# Side-chain swaps in a minibinder against TsaB

The target is TsaB from Deinococcales, the type 1 dimerization subunit of the tRNA (adenosine(37)-N6)-threonylcarbamoyltransferase complex.

Target sequence: MLTLALDTATPDLSLALVTPQGTFSYCERLERLHAQRIALETEQLFSHAGLPFRASRLVVGVGPGSYTGVRVAASYALGLARAWNAEVLGVSTLMAMAAAHEGRVGVTLDARRGNVYAGLYEVKEGQVVSTLIPDGKHPLVDFQAQVEAAGGTLLPNARVTGKMLALLADQHGVRDWKLHYL

Starting binder sequence: IELDEDDEDDRAFIRILLPVRKVLGDMTVKIKKTKDGKVRVTITFKRKNKKQNRRFLDAFFEIFGIDLEDAQ

Predicted starting complex, target first:
Amino acid sequence: MLTLALDTATPDLSLALVTPQGTFSYCERLERLHAQRIALETEQLFSHAGLPFRASRLVVGVGPGSYTGVRVAASYALGLARAWNAEVLGVSTLMAMAAAHEGRVGVTLDARRGNVYAGLYEVKEGQVVSTLIPDGKHPLVDFQAQVEAAGGTLLPNARVTGKMLALLADQHGVRDWKLHYL
Amino acid sequence: IELDEDDEDDRAFIRILLPVRKVLGDMTVKIKKTKDGKVRVTITFKRKNKKQNRRFLDAFFEIFGIDLEDAQ
Repeated sequence: MLTLALDTATPDLSLALVTPQGTFSYCERLERLHAQRIALETEQLFSHAGLPFRASRLVVGVGPGSYTGVRVAASYALGLARAWNAEVLGVSTLMAMAAAHEGRVGVTLDARRGNVYAGLYEVKEGQVVSTLIPDGKHPLVDFQAQVEAAGGTLLPNARVTGKMLALLADQHGVRDWKLHYL
Repeated sequence: IELDEDDEDDRAFIRILLPVRKVLGDMTVKIKKTKDGKVRVTITFKRKNKKQNRRFLDAFFEIFGIDLEDAQ
């Protein structure tokens, strides 16, 4: 089974192609070029893997994050899914940022004016075993206090990777996903 | 549908349509500038499976908040 994962909710364009033989990844800070680059970079992942441009499953980071950005990956994934007869699963962008770490992991994305999009997750052995604070918008200082009170670690610069989206899909992927407009 | 080429969201929509058209193969996209600086986008499918095409367009446009009831 081939899985293509895509997230454009952050300043990074984050892509992964997960195959039985390995994972091919792309993660570059593009800021505002996601729509211009997503198709080219996705096609290059398949080319680098030596595979036909087709996957059976798509995983999309649903945000929260950039309002315009979250829609780029989602809309591209819908088009690919129709062409490939593939499933599309949604995964929280914040959850994917946390899942690369261990323990009680708090992650944030800037939401301007002292606020962040944030979530607190318990991660064990690469799996998100519980959600301690669900995705939400908080004043940063309030979220910091909540993470500290829960005995967690705040990671202010965590990045989302397509690999983590793909790994979360089996237990946390949602078929009837909606974009997290917070 | 009419879009504003100065709008970041509308530009992103147009930029995604073209790669999607390439992969689908059964979708035609026409883009015309109007006199008032807006952009008219027309999407046409070959006459295969109209319900599947409508469901795709409904979902695709919903992401961008575009009402398909009035589109051609």

Every structure described here, and every gain, loss or lack of change in binding, is computed rather than measured.

## Both binder helices and the target's Arg71 to Arg82 stretch

The first variant changes binder alanine 12 to lysine in helix 1 and phenylalanine 56 to isoleucine in helix 2. Ala12 grazes target Ala35, Thr68 and Val72, while Phe56 rests on target Leu78, Gly79 and Arg82. Computed binding goes down sharply, and the starting design remains the parent sequence. No reliable complex emerges, but lysine may crowd a tight spot, and isoleucine may cover less surface than the ring.

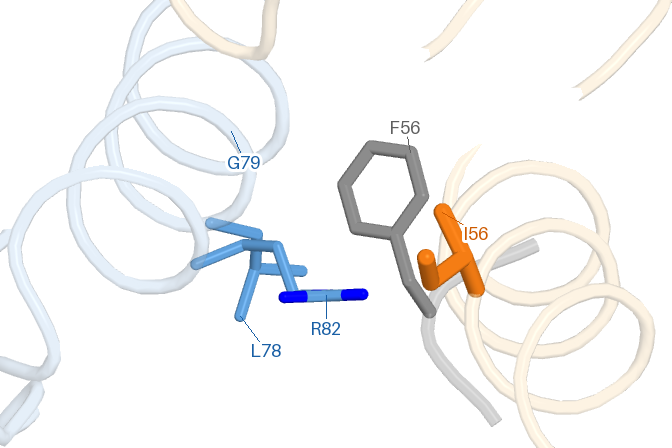
Phenylalanine 56 (gray) to isoleucine (orange), with target Leu78, Gly79 and Arg82 in blue. Throughout, dashed lines are the polar contacts of just the one model drawn; a bond that most other predictions lack is treated as absent in the text.

Next come phenylalanine 45 to arginine in binder strand 3 and phenylalanine 64 to leucine in helix 2. The former ring only brushes target Arg82; the latter lies against target Arg71 and Ser75. Predicted affinity is about unchanged, and neither swap is kept. Arg45 finds no lasting partner, while Leu64 still meets target Ser75 and makes a backbone hydrogen bond with Arg71, so a ring seems dispensable here.

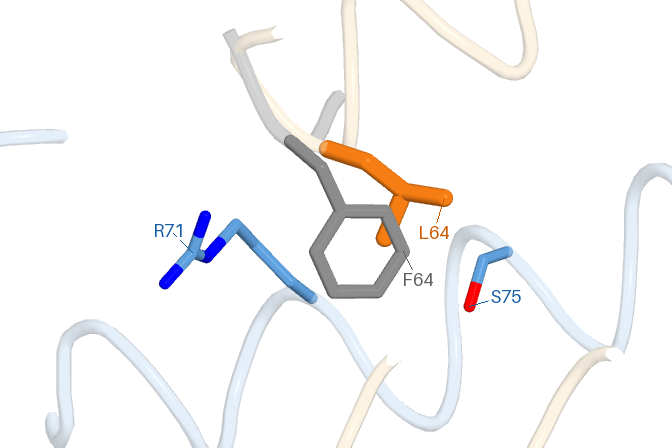
Phenylalanine 64 to leucine, beside target Arg71 and Ser75.

Swapping glutamate 8 to phenylalanine in helix 1 and aspartate 26 to serine in a loop replaces two binder acids. Glu8 pairs with target Arg32 and touches Thr68; Asp26 pairs with target Arg82. Computed binding holds roughly level, and the parent sequence stays. Neither new residue holds a contact, and binder Asp9 loses its polar bonds to target Thr68 and Arg71. These interactions may be worth little, or extra packing along helix 1 may compensate.

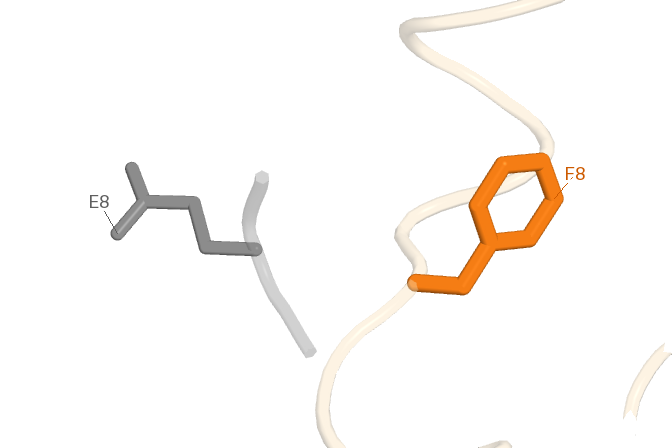
Glutamate 8 to phenylalanine, with the old binder superposed on the new pose.

Another variant takes arginine 15 to leucine and isoleucine 63 to arginine. Arg15, in helix 1, leans on target Ala35 and Gln36. Ile63, in helix 2, sits among target Arg71, Ala74 and Leu78, with a backbone hydrogen bond to Tyr181. This is a poorer predicted binder and is dropped. Its placement is uncertain, though a positive charge in a largely nonpolar niche beside target Arg71 is a plausible cost.

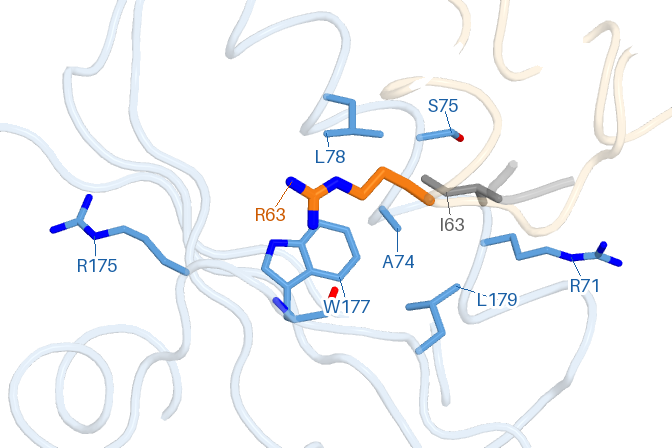
Isoleucine 63 to arginine, overlaid on the earlier pose near target Arg71, Ala74 and Leu78.

## Along helix 1

At opposite ends of binder helix 1, the swaps are aspartate 9 to leucine and leucine 24 to isoleucine. Asp9 hydrogen-bonds to target Thr68 and forms a salt bridge with Arg71; Leu24 contacts target Arg82 and Ala83. The pair is expected to enhance affinity, and both enter the parent sequence. Leu9 and Ile24 pack against the same neighbours, and binder Ala59 reaches target Leu78, although the salt bridge from binder Lys22 to target Glu43 goes. Leucine may be cheaper to bury than aspartate, which must shed water, but the two swaps cannot be separated.

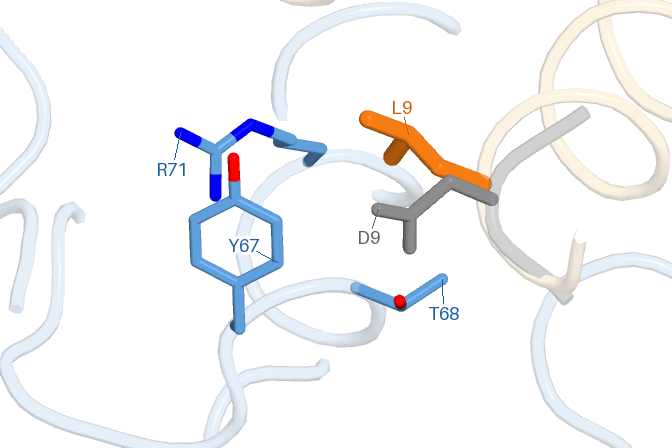
Aspartate 9 to leucine, with target Tyr67, Thr68 and Arg71.

Arginine 15 to leucine returns, now with glycine 37 to threonine. Arg15 still lies on target Ala35 and Gln36, while Gly37 occupies a binder loop with no stable target contact. Computed binding goes up, and both are carried forward. Leu15 covers the same patch and Thr37 stays unengaged, so nonpolar packing at 15 is the likelier explanation. In hindsight, binder Arg63 was probably the earlier liability.

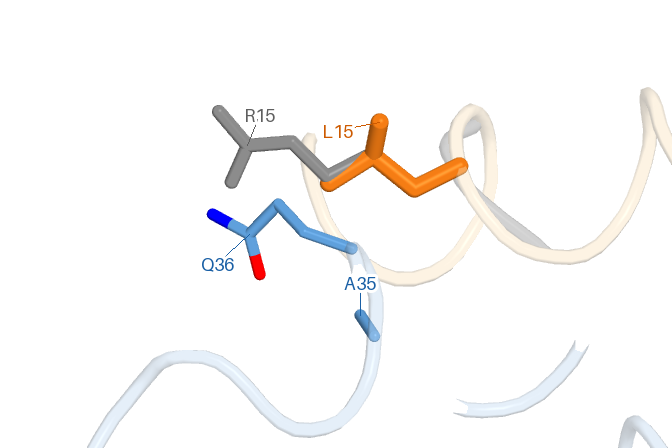
Arginine 15 to leucine, against target Ala35 and Gln36.

## Helix 2 over target Ser75

Within binder helix 2, a variant combines asparagine 53 to proline with phenylalanine 60 to leucine. Asn53 hydrogen-bonds to target Arg82, and Phe60 covers target Ser75. The result is a much poorer predicted binder, so the parent sequence stands. Leu60 retains its contact, but Pro53 loses the hydrogen bond and binder Gln52 slips off target Arg82. Proline, lacking a backbone amide hydrogen, may disturb the helix; losing the ring could also matter.

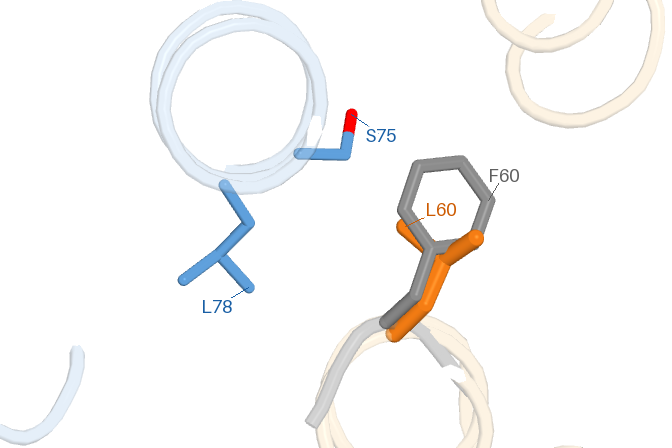
Phenylalanine 60 to leucine, near target Ser75 and Leu78.

The next swaps are arginine 11 to glutamate and phenylalanine 64 to tyrosine. Arg11, in binder helix 1, has no persistent target partner, and Phe64 touches target Ser75. This variant is a better predicted binder and becomes the parent sequence. Tyr64 packs against target Arg71 and Ser75 and hydrogen-bonds to the serine, whereas Glu11 merely skims target Gln36. The added hydroxyl is an attractive explanation, though the charge reversal may contribute.

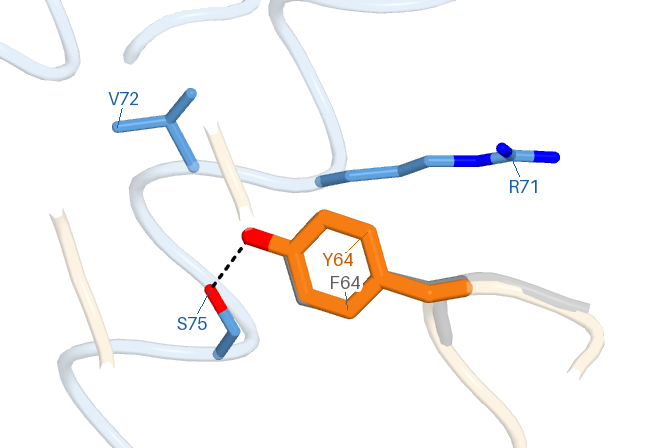
Phenylalanine 64 to tyrosine, with target Arg71, Val72 and Ser75.

## The ends of helix 1 and the adjoining helix

Valine 23 to aspartate and isoleucine 24 to leucine alter neighbouring binder residues. Val23 nestles among target Phe53, Leu80 and Ala83, and Ile24 meets target Arg82 and Ala83. Computed binding goes down steeply, and the variant is discarded. There is no dependable pose to inspect. Since leucine served at 24 in the starting design, suspicion falls on putting a carboxylate into a hydrophobic pocket.

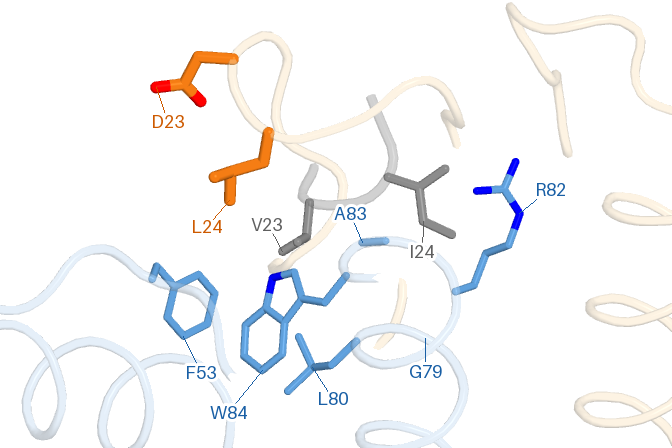
Valine 23 to aspartate and isoleucine 24 to leucine, overlaid on the earlier pose by target Phe53, Leu80, Arg82 and Ala83.

Leucine 9 to glutamine comes with glutamine 52 to asparagine in helix 2. Leu9 now spans target Tyr67, Thr68 and Arg71, and Gln52 lies along target Arg82. Together they are expected to reduce affinity greatly, and neither is retained. Gln9 hydrogen-bonds to target Arg71 but leaves Thr68, and the shorter Asn52 hardly reaches target Arg82. A new polar bond apparently does not repay the lost packing.

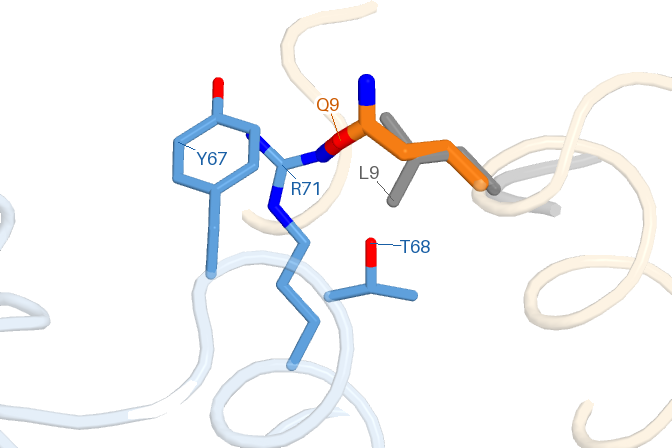
Leucine 9 to glutamine, beside target Tyr67, Thr68 and Arg71.

A further variant changes leucine 9 to proline, at that same patch, and phenylalanine 56 to tryptophan, over target Leu78, Gly79 and Arg82. It too is a far poorer predicted binder and is set aside. Pro9 keeps only target Arg71, while Trp56 preserves the ring's contacts and hydrogen-bonds to the backbone of target Leu78. Lost packing and helix strain at 9 seem likely, although tryptophan's bulk may also cost something.

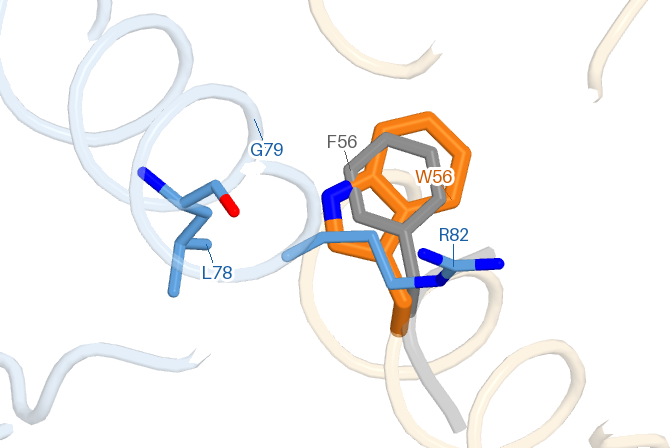
Phenylalanine 56 to tryptophan, over target Leu78, Gly79 and Arg82.

Glutamate 8 to tyrosine is paired with phenylalanine 60 to leucine. In the parent sequence, Glu8 touches target Thr68 and Phe60 target Ser75. Computed binding goes down by a wide margin, so both are dropped. Tyr8 packs and hydrogen-bonds with target Arg32, Leu60 keeps target Ser75, and binder Ile16 loses target Ala35. The contacts hardly explain so large a fall, but Leu60 has now featured in two.

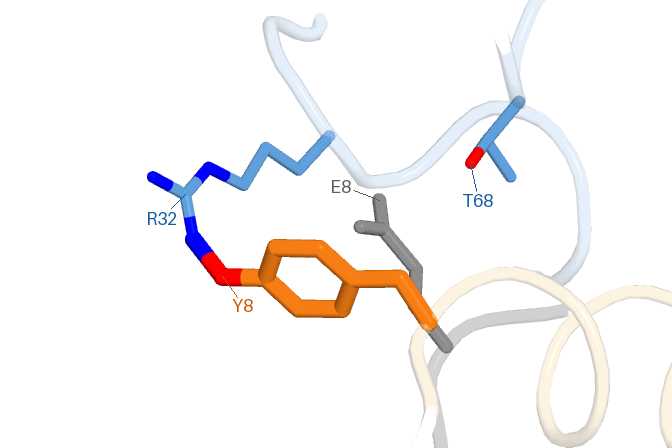
Glutamate 8 to tyrosine, with target Arg32 and Thr68.

## The nonpolar centre and its rim

Next are lysine 22 to glutamine in helix 1 and isoleucine 63 to tyrosine. Lys22 is only just in touch with target Glu43; Ile63 fits among target Arg71, Leu78, Trp177 and Leu179. These swaps are expected to reduce affinity severely, leaving the parent sequence in place. The binder cannot be positioned with confidence, perhaps because tyrosine is too large for the isoleucine's niche.

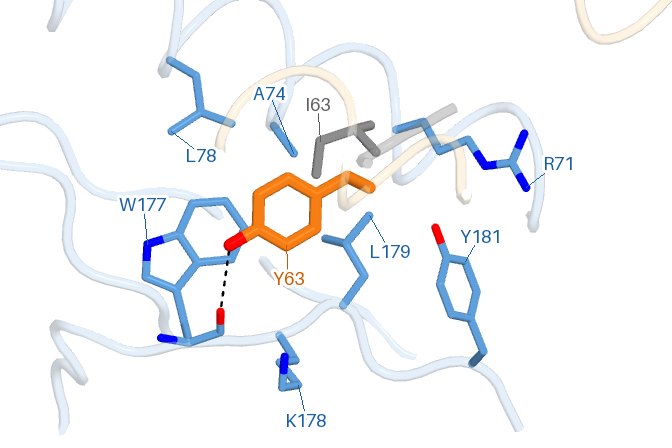
Isoleucine 63 to tyrosine, among target Arg71, Leu78, Trp177 and Leu179.

Isoleucine 16 to asparagine accompanies glutamine 52 to glycine. Ile16, midway along helix 1, contacts target Ala35, Val72, Ser75 and Tyr76, and Gln52 rests on target Arg82. A much poorer predicted binder results, and it is not kept. Asn16 holds only target Val72, Gly52 scarcely meets target Arg82, and binder residues 8, 9 and 15 lose contacts. A polar group at the centre probably unseats helix 1, while glycine may loosen helix 2.

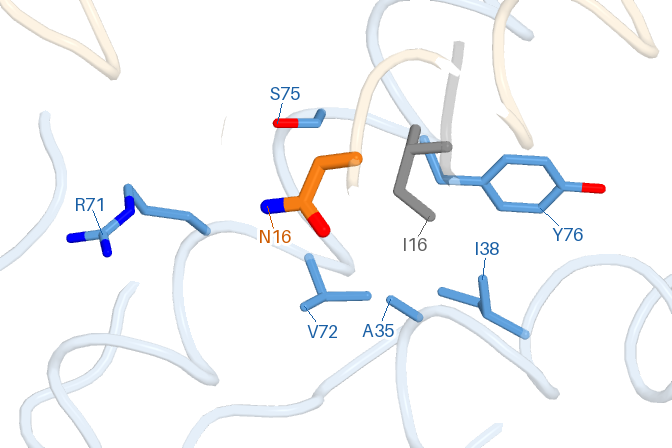
Isoleucine 16 to asparagine, with target Ala35, Val72, Ser75 and Tyr76.

Isoleucine 24 to lysine and phenylalanine 56 to lysine replace binder residues that both touch target Arg82, along with Ala83 for the first and Leu78 and Gly79 for the second. Computed binding goes down heavily, and the parent sequence is unchanged. No convincing complex is modelled. Two positive charges beside an arginine, in place of nonpolar packing, are the probable cause.

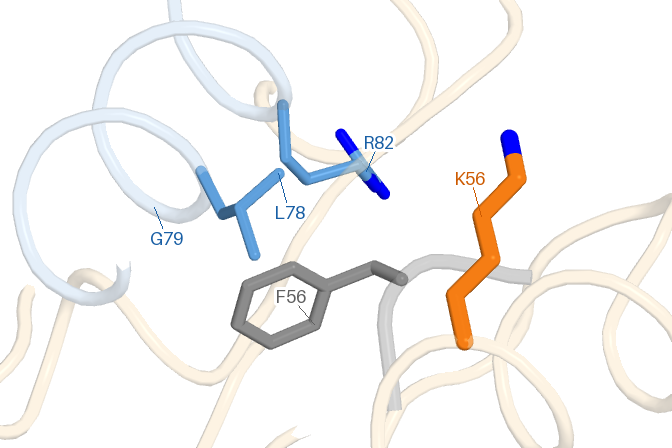
Phenylalanine 56 to lysine, overlaid on the earlier pose with target Leu78, Gly79 and Arg82.

Proline 19 to glutamate in helix 1 is combined with phenylalanine 60 to isoleucine. Pro19 sits on target Ala39, and Phe60 on target Ser75. The variant is a poorer predicted binder and is not adopted. Glu19 keeps its contact but approaches target Glu43, suggesting repulsion. Ile60 touches target Ser75 and Leu78, yet binder Ile16 and Ile63 each lose some former neighbours, so either swap could be responsible.

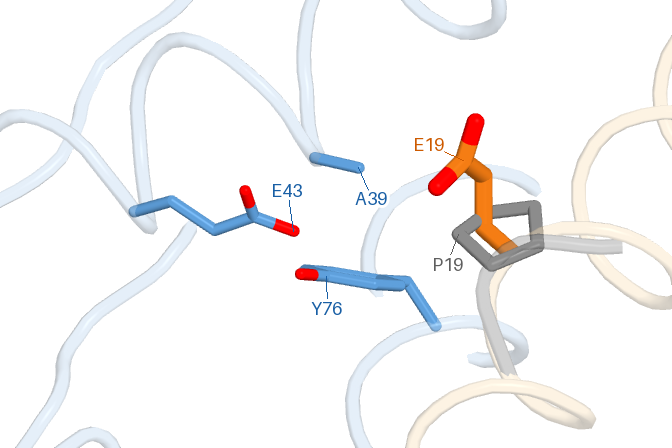
Proline 19 to glutamate, near target Ala39, Glu43 and Tyr76.

## The whole interface

The best design is a far better predicted binder than the start, with a confidently modelled interface. It carries aspartate 9 to leucine, arginine 11 to glutamate, arginine 15 to leucine, leucine 24 to isoleucine, glycine 37 to threonine and phenylalanine 64 to tyrosine.

Final binder sequence: IELDEDDELDEAFILILLPVRKVIGDMTVKIKKTKDTKVRVTITFKRKNKKQNRRFLDAFFEIYGIDLEDAQ

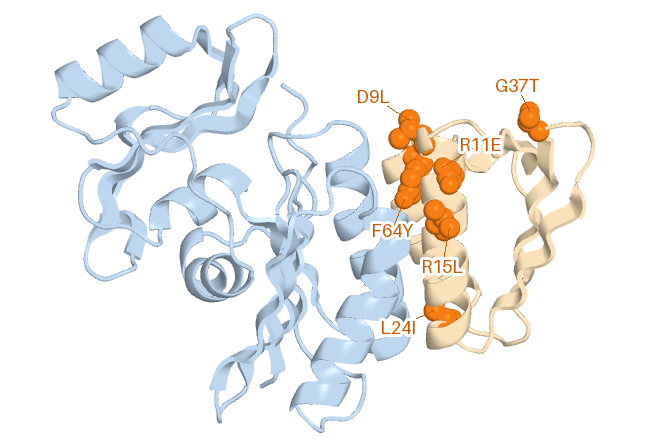
The final complex, with the target pale blue, the binder pale orange and side chains that differ from the start as orange spheres.

The predictions favor a largely nonpolar face on two binder helices, though paired swaps make each position's preference an inference. On helix 1, that means leucine at 9 by target Tyr67, Thr68 and Arg71, leucine at 15 over target Ala35 and Gln36, and branched aliphatic residues at 16, 20, 23 and 24. On helix 2, they favor phenylalanine at 56 and 60, a compact isoleucine at 63, and a tyrosine at 64 that hydrogen-bonds to target Ser75, with Gln52 and Asn53 holding target Arg82.

Salt bridges at the rim appear expendable. The predictions argue against charged or polar side chains at binder positions 9, 16, 23, 56 and 63, like charges beside target Glu43, Arg71 or Arg82, and new prolines or glycines in the contacting helices.